Mutating a nanobody against a single-stranded DNA-binding protein

The target was the single-stranded DNA-binding protein of Limosilactobacillus, or possibly one domain of it. The starting design was a 114-residue nanobody for which no reliable position on the target could be predicted. All structures and effects described here came from a structural model and, although plausible, were never verified by measurement.

Target sequence: MISATIIGRLTRDPEQQQVGQYNVTHFTVASNSTRKNRDGEYDNTFVRCTVFGRQGDVIAQRFQKGQPIIVSGELSTSTWKDKQGQDRTSVEMSVQNFSFTLQDRFQNQSSGQDHVEEVSDDDMPF

Starting nanobody: QVQLVESGGGLVQVGGSLRLSCVVSGSNFHIYPVGWYRQAPGKRREMVADIPSASRINYAGSVKGRFTISRDNAKKTSYLQMNNVKPEDTGVYYCRLANWESYWGQGTQVTVSS

Here is the predicted structure of the unmutated complex.
Amino acid sequence: MISATIIGRLTRDPEQQQVGQYNVTHFTVASNSTRKNRDGEYDNTFVRCTVFGRQGDVIAQRFQKGQPIIVSGELSTSTWKDKQGQDRTSVEMSVQNFSFTLQDRFQNQSSGQDHVEEVSDDDMPF
Amino acid sequence: QVQLVESGGGLVQVGGSLRLSCVVSGSNFHIYPVGWYRQAPGKRREMVADIPSASRINYAGSVKGRFTISRDNAKKTSYLQMNNVKPEDTGVYYCRLANWESYWGQGTQVTVSS
Repeated sequence: MISATIIGRLTRDPEQQQVGQYNVTHFTVASNSTRKNRDGEYDNTFVRCTVFGRQGDVIAQRFQKGQPIIVSGELSTSTWKDKQGQDRTSVEMSVQNFSFTLQDRFQNQSSGQDHVEEVSDDDMPF
Repeated sequence: QVQLVESGGGLVQVGGSLRLSCVVSGSNFHIYPVGWYRQAPGKRREMVADIPSASRINYAGSVKGRFTISRDNAKKTSYLQMNNVKPEDTGVYYCRLANWESYWGQGTQVTVSS
């Protein structure tokens, strides 16, 4: 068993399928490197997340594409063939816990002024 | 490619027993729900039993107490033990894996005869 905690952003809105009496929620988290590559860009690691039941329902209701999230759980890999028959490897997580990032929430509560748009900044060196 | 292969279907007498198996390949298994569904002639496919990775088990009311679903994550296999079968249990039994999409097997025929 590999246990991991991942801080990143959703690449799309979460998707759900109903399985009997509960939902299975799927989403992908992009977690970028803390360092830029030689092209000046941050590399991303993508983790395909799966969560069952109420925790997944909350994630589907409260998170959308581009939103930061903290997830933890069991990490694994799988290999599959795409539609062109090429081998692909996925990093997958069975999510046990999730959290909001407080910084993203407080940015949306900026003081007493005009509406401040939530801004995703691709180049945040700190 | 995700593949599901059911086996163990066939002819069984009323009150008898049968064990179905579903072998999954091409996917992680232990993190995804697996279930059994059936379709009788002229009817819609219905859930029979479902066993998510969290060990919670669900049964249709019509099979509760007679059927038992299990899974062996090391073998990527799900089993459906059918006991005290009735004529209404006749149909094609399908295995389902709820990976990012739903994947289905080809089905195995169960026929209950008197």

Residues are numbered sequentially along each chain, not by an antibody scheme. Every mutation was in the nanobody, and each variant was built on and compared with the template, the best design up to that point.

(1) The variant p.Pro33Asn/p.Ser53Asp was a poorer predicted binder than the starting design. It replaced a rigid proline in CDR1 with a polar amide and added a negative charge to CDR2. Neither design had a dependable pose, so contacts could not explain the result.

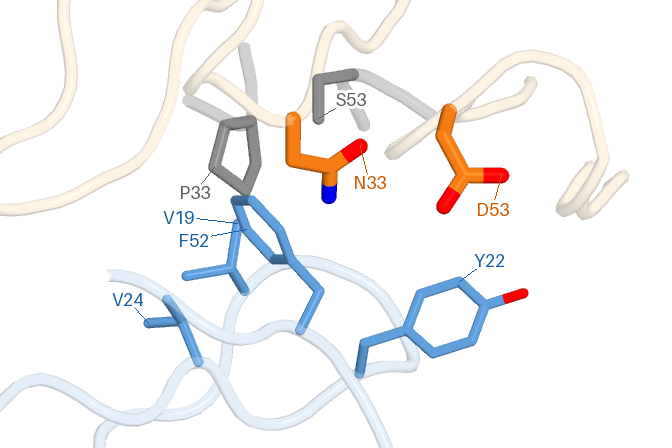
The p.Pro33Asn/p.Ser53Asp sites, with old side chains in gray, new ones in orange, and target Val19, Tyr22, Val24 and Phe52 in blue. Each close-up shows one of several predicted models, with close polar atoms joined by dashes; the text goes by what most predictions agree on, which may be fewer bonds.

(2) With p.His30Ser/p.Pro52Leu/p.Asn99Ser/p.Glu101Asp, computed binding went down. All three CDRs changed at once and the nanobody's placement stayed uncertain, so no single mutation could be blamed.

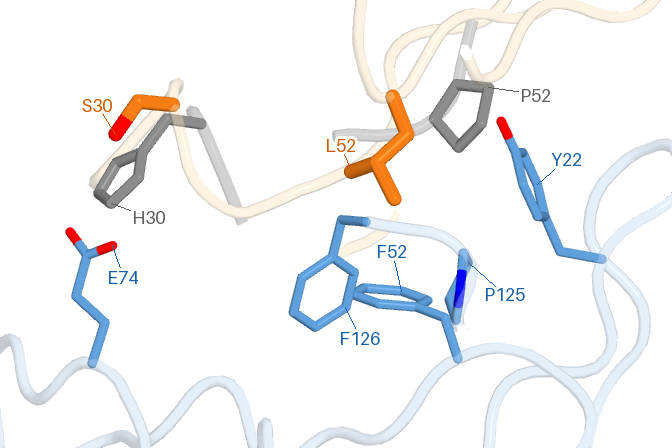
The mutations p.His30Ser/p.Pro52Leu with target Tyr22, Phe52 and Glu74.

(3) Predicted binding was weaker after p.Trp100Leu. A broad aromatic ring in CDR3 gave way to a smaller aliphatic group, though without a settled pose the loss could not be traced to any contact.

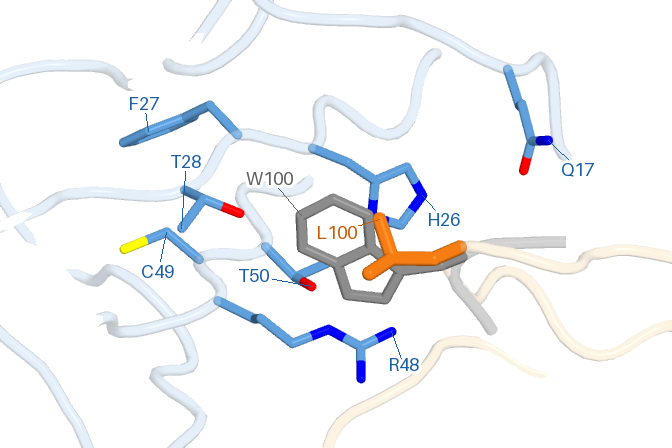
The p.Trp100Leu site with target His26, Phe27, Arg48, Cys49 and Thr50.

(4) The mutation p.Ser102Leu lowered computed binding. It made CDR3 more hydrophobic, but there was still no trustworthy interface to interpret.

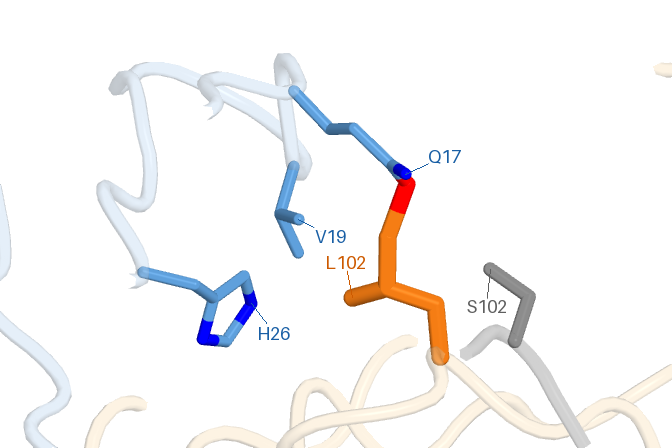
A close-up of p.Ser102Leu with target Gln17, Val19 and His26.

(5) Introducing p.His30Tyr gave a poorer predicted binder. The larger ring in CDR1 left the pose unresolved and the cause unknown. The starting design remained the template.

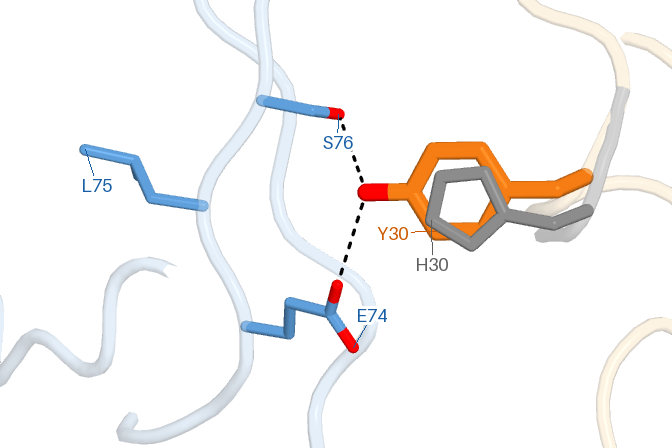
The p.His30Tyr site with target Glu74, Leu75 and Ser76.

(6) With p.Ser53Pro/p.Ala54Ser/p.Asn58Ala/p.Asn99Gly, predicted binding was stronger, and this variant became the template. The nanobody now took a defined position. Its Pro53 rested against target Phe52, a natural pairing of a nonpolar ring with an aromatic one, and the backbone of its Gly99 hydrogen-bonded to target Gln17 and His26. Nanobody Ser54 and Ala58 had no lasting contact. Glycine may have let CDR3 approach the target's strands, but the four mutations came together and their contributions could not be separated.

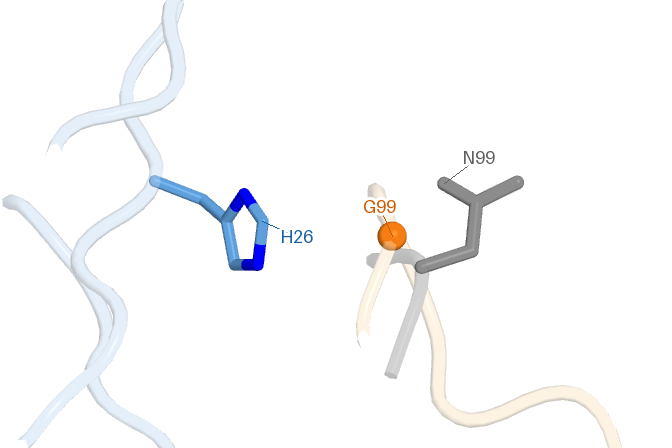
The mutation p.Asn99Gly with target His26.

(7) Computed binding fell steeply with p.Ala98Tyr/p.Trp100Leu. In the template's CDR3, Ala98 grazed target Val19 and Val24, while Trp100 lay against target His26, Phe27 and Arg48. The variant could no longer be placed reliably. Tyrosine may have been too bulky beside the valines, leucine too small to replace the indole ring, or both.

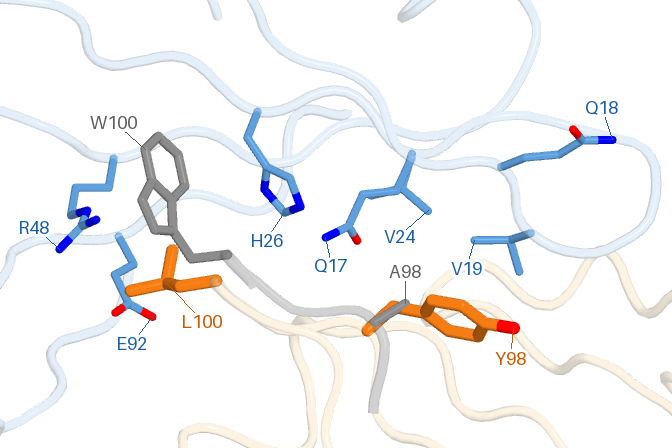
The mutations p.Ala98Tyr/p.Trp100Leu with target Val19, Val24, His26 and Arg48.

(8) The single mutation p.Pro33Leu made a much better predicted binder and was carried forward. This CDR1 proline had touched target Val24 and Phe52, whereas leucine met Tyr22 and Phe52. A longer, more flexible nonpolar side chain probably suited this hydrophobic patch better. The wider interface shifted too: nanobody His30 and Ile31 reached target Glu74 and Glu92, respectively, and nanobody Tyr37 hydrogen-bonded to the backbone of target Gly20. In exchange, nanobody Tyr32 lost its contacts with target Thr50 and Glu92, and nanobody Asp50 its hydrogen bond to target Tyr22.

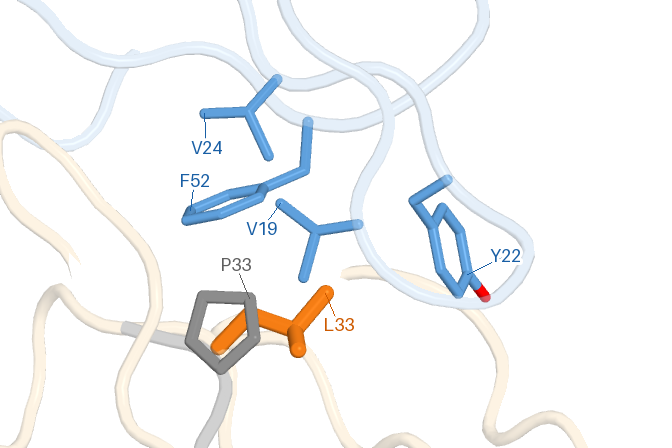
The p.Pro33Leu site with target Val19, Tyr22, Val24 and Phe52.

(9) After p.Ala98Val, computed binding went up, giving a new template. Alanine had leaned on target Val19 alone, while valine reached both Val19 and Val24, probably filling spare room between nonpolar surfaces. Nanobody Trp100 also gained contact with target Cys49, although nanobody Pro52 parted from target Phe52.

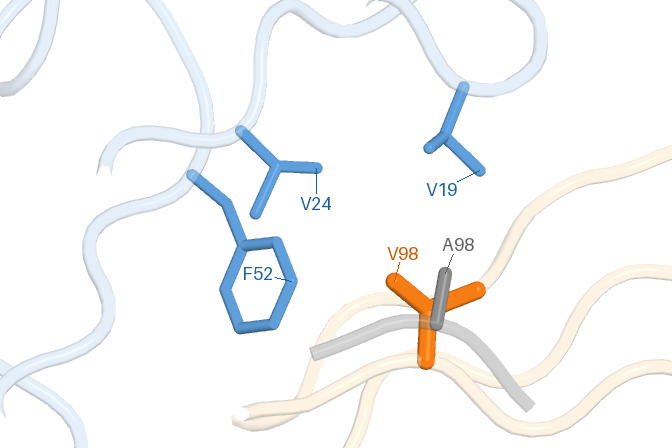
A close-up of p.Ala98Val with target Val19, Val24 and Phe52.

(10) The pair p.His30Ser/p.Pro52Leu strengthened predicted binding and was kept. In CDR1, serine preserved histidine's hydrogen bond to target Glu74 with less bulk. In CDR2, leucine spanned target Tyr22 and Phe52, where proline had reached only Tyr22. Nanobody Ile31 gained contact with target Ser76, and nanobody Ala58 with target Tyr22. Nanobody Asn28 traded a hydrogen bond to the target's Thr77 backbone for one to Glu74, and the nanobody's Arg56 backbone lost its bond to target Tyr22. Both mutations had been in variant 2, which suggests that their value depended on an established pose or on the accompanying changes.

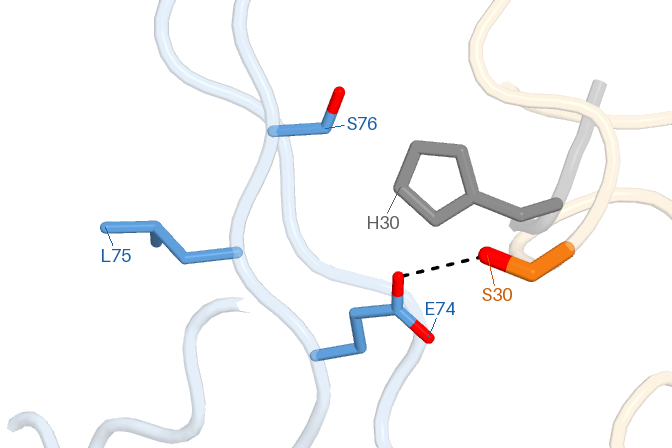
The mutation p.His30Ser with target Glu74, Leu75 and Ser76.

(11) Predicted binding was essentially unchanged by p.Ile31Leu, so the template kept isoleucine. Both isomers lay against target Glu74, Ser76 and Ser94. Leucine also reached target Glu92, but nanobody Asn28 lost its hydrogen bond to Glu74, and the two effects may have cancelled.

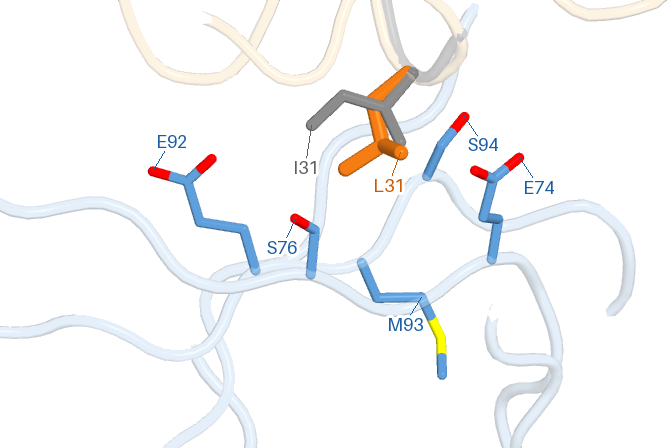
The p.Ile31Leu site with target Glu74, Ser76, Glu92 and Ser94.

(12) The variant p.Leu33Ile/p.Tyr59His was a far poorer predicted binder. Isoleucine held on to target Phe52 but lost Tyr22. In CDR2, the backbone of Tyr59 had hydrogen-bonded to target Gln21, which histidine only brushed. Nanobody Ile31, Asp50 and Leu52 also lost their respective contacts with target Ser76, Gln21 and Phe52. Isoleucine branches closer to the backbone than leucine and may have fitted the patch less well, but its effect was not isolated.

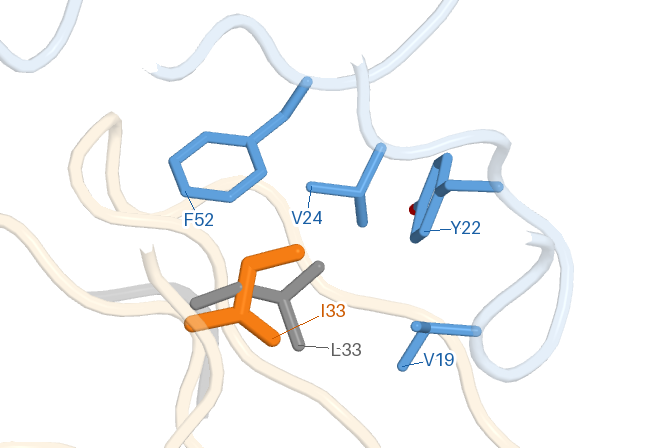
The mutation p.Leu33Ile with target Val19, Tyr22, Val24 and Phe52.

(13) Computed binding rose with p.Asn28Leu/p.Asp50Thr, and the variant became the template. In CDR1, asparagine's hydrogen bonds to target Glu74 and Ser76 gave way to leucine lying against Ser78 and Glu92. The neighboring nanobody Ser27 now hydrogen-bonded to target Ser76 and the Thr77 backbone. In CDR2, aspartate had bonded to the target's Gln21 backbone and pressed against Tyr22, whereas threonine only skimmed Tyr22. Nanobody Met47 and Tyr59 also let go of Gln21. A better seat for CDR1 may have outweighed these losses, though removing aspartate's charge could also have helped.

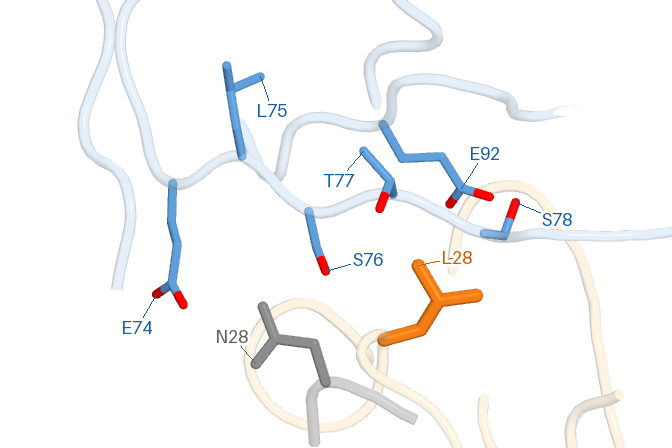
The mutation p.Asn28Leu with target Glu74, Ser76, Thr77, Ser78 and Glu92.

(14) With p.Ser27Val/p.Leu28Trp/p.Val98Ala/p.Trp100Arg, predicted binding was much weaker. Valine lost all the hydrogen bonds of nanobody Ser27, and alanine no longer reached target Val24. The new Trp28 lay across target Glu74, Leu75, Ser76 and Glu92, but nanobody Ser30 and Ile31 lost contacts in that same area. Nanobody Trp100 had covered target His26, Phe27, Arg48, Cys49 and Glu92, with a backbone hydrogen bond to Thr50. Arginine kept only His26 and Arg48, bringing two positive charges together. Repulsion plausibly contributed, alongside the other losses.

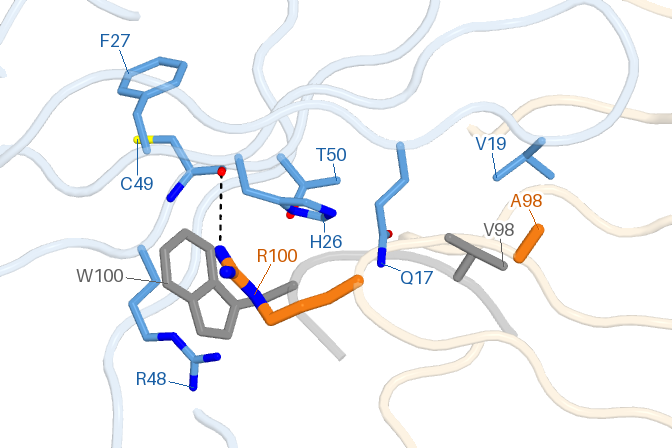
The mutations p.Val98Ala/p.Trp100Arg with target Val19, His26, Phe27 and Arg48.

(15) The mutation p.Leu33Lys sent computed binding sharply down. In the template, leucine sat against target Val19 and Phe52, and with lysine the nanobody had no dependable pose. The likely reason was the cost of burying a charged amine in a hydrophobic patch.

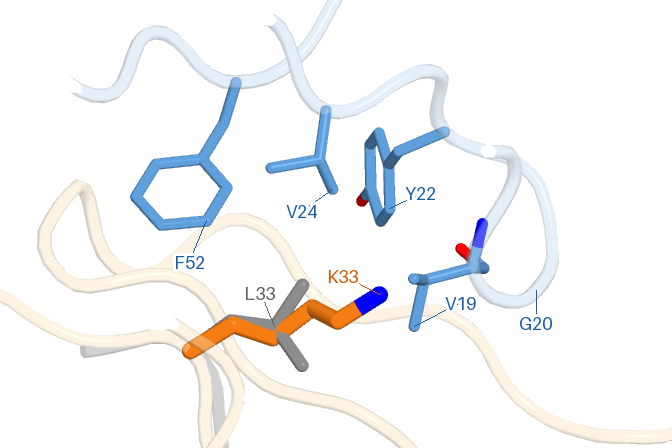
The p.Leu33Lys variant laid onto the template's pose, with target Val19, Tyr22, Val24 and Phe52.

(16) Introducing p.Gly99Pro produced a much poorer predicted binder. The backbone hydrogen bond to target His26 survived, but the adjacent nanobody Trp100 lost its backbone bond to target Thr50 and its contact with Glu92. Nanobody Ser30 also lost its bond to target Glu74. Proline's ring restricts the backbone and may have distorted CDR3.

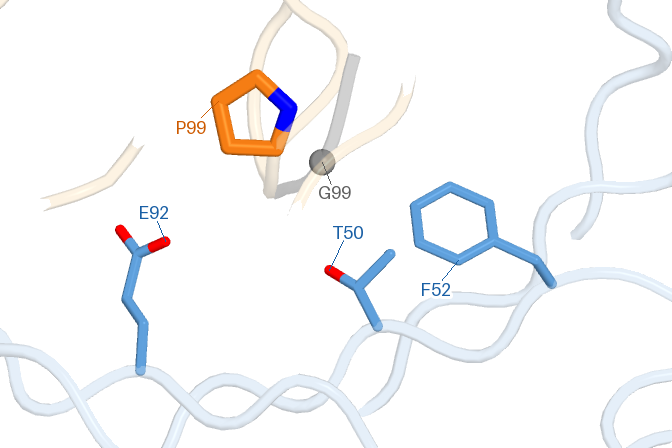
The p.Gly99Pro site with target Thr50, Phe52 and Glu92.

(17) Predicted binding weakened with p.Gly99Ala. The bond to target His26 again remained. Nanobody Tyr32 gained contact with target Thr50 and Phe52, and the nanobody's Ile31 backbone bonded to target Ser94. However, nanobody Ser27 lost the backbone-mediated bonds to target Ser76 and Thr77, and nanobody Leu28 left target Ser78. Together with the proline result, this suggested that the position needed glycine's small size or flexibility, since even a methyl group rearranged the contacts of CDR1.

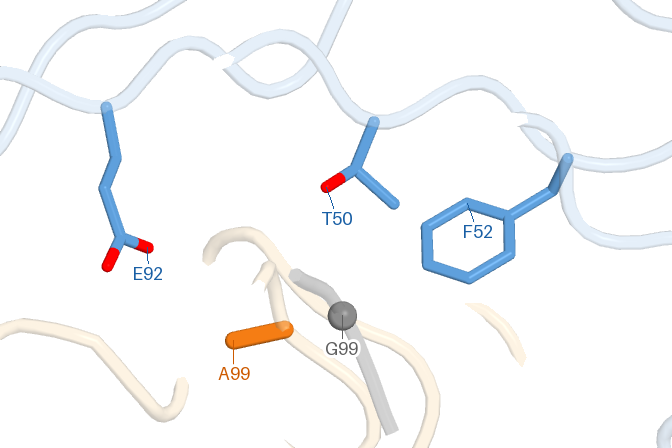
A close-up of p.Gly99Ala with target Thr50, Phe52 and Glu92.

(18) Computed binding stayed about level after p.Ala58Thr, which was not adopted. Threonine kept this CDR2 position's contact with target Gln21 and added a hydrogen bond to Tyr22. Such a bond often just replaces one to water, which may explain the lack of gain.

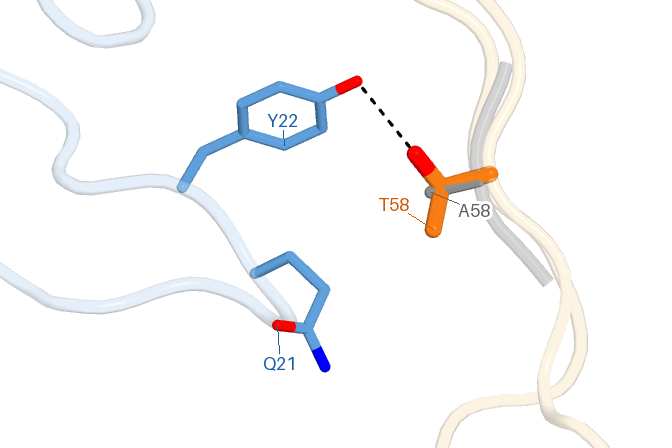
The p.Ala58Thr site with target Gln21 and Tyr22.

(19) The variant p.Ser27Arg was about as good a predicted binder as the template, which was retained. Arginine kept the backbone hydrogen bond to target Ser76 but lost serine's side-chain bonds to Ser76 and the Thr77 backbone. The main chain therefore seemed to matter more here than the hydroxyl.

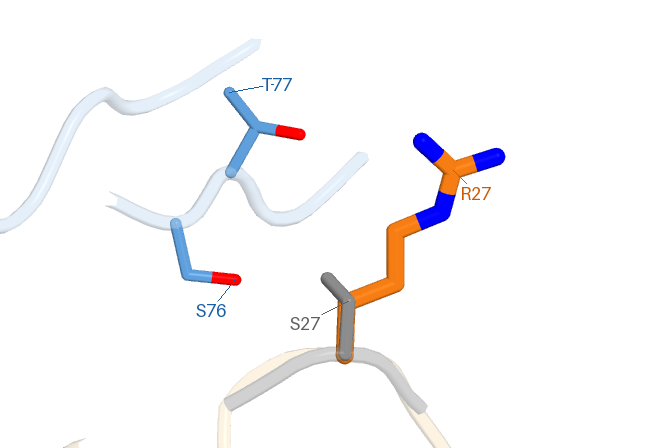
The mutation p.Ser27Arg with target Ser76 and Thr77.

The best design overall was variant 13, which combined the mutations of variants 6, 8, 9, 10 and 13. It was a far better predicted binder than the starting nanobody, and its interface was modelled with confidence.

Final nanobody: QVQLVESGGGLVQVGGSLRLSCVVSGSLFSIYLVGWYRQAPGKRREMVATILPSSRIAYAGSVKGRFTISRDNAKKTSYLQMNNVKPEDTGVYYCRLVGWESYWGQGTQVTVSS

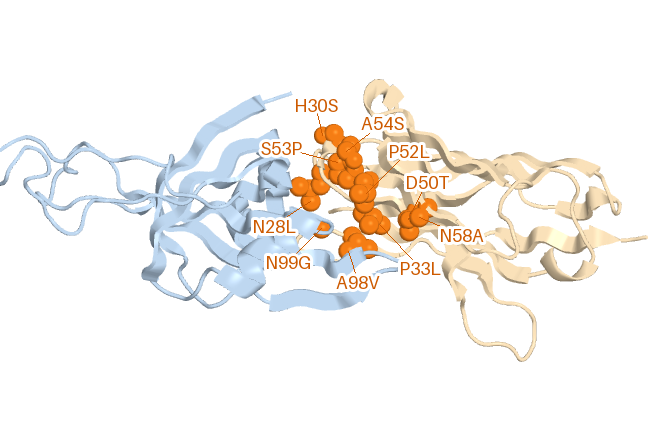
The whole final complex, with the target in pale blue, the nanobody in pale orange, and side chains that differ from the start as orange spheres.

The predictions favored a binder that covered the target's hydrophobic patch of Val19, Tyr22, Val24 and Phe52 with medium-sized nonpolar side chains. Nanobody Leu33 and Val98 had the clearest support, each from a single mutation, while Leu52 and Pro53 joined the patch as parts of combined changes. In CDR3, the predictions favored glycine at 99, its backbone bonded to target His26, and a broad tryptophan at 100 lying over target His26, Phe27, Arg48, Cys49 and Glu92.

Along the target strands bearing Glu74, Ser76, Ser78 and Glu92, the favored CDR1 combined hydrogen bonds from Ser27, Ser30 and Tyr32 with aliphatic contacts from Leu28 and Ile31. The nanobody tolerated arginine at 27, leucine at 31 and threonine at 58 without predicted gain.

The predictions disfavored lysine at nanobody position 33 and alanine or proline at 99. They also argued against replacing Trp100 with leucine or, on evidence from combined mutations only, with arginine next to target Arg48. Isoleucine at 33, histidine at 59 and tyrosine at 98 were suspect on similarly indirect grounds.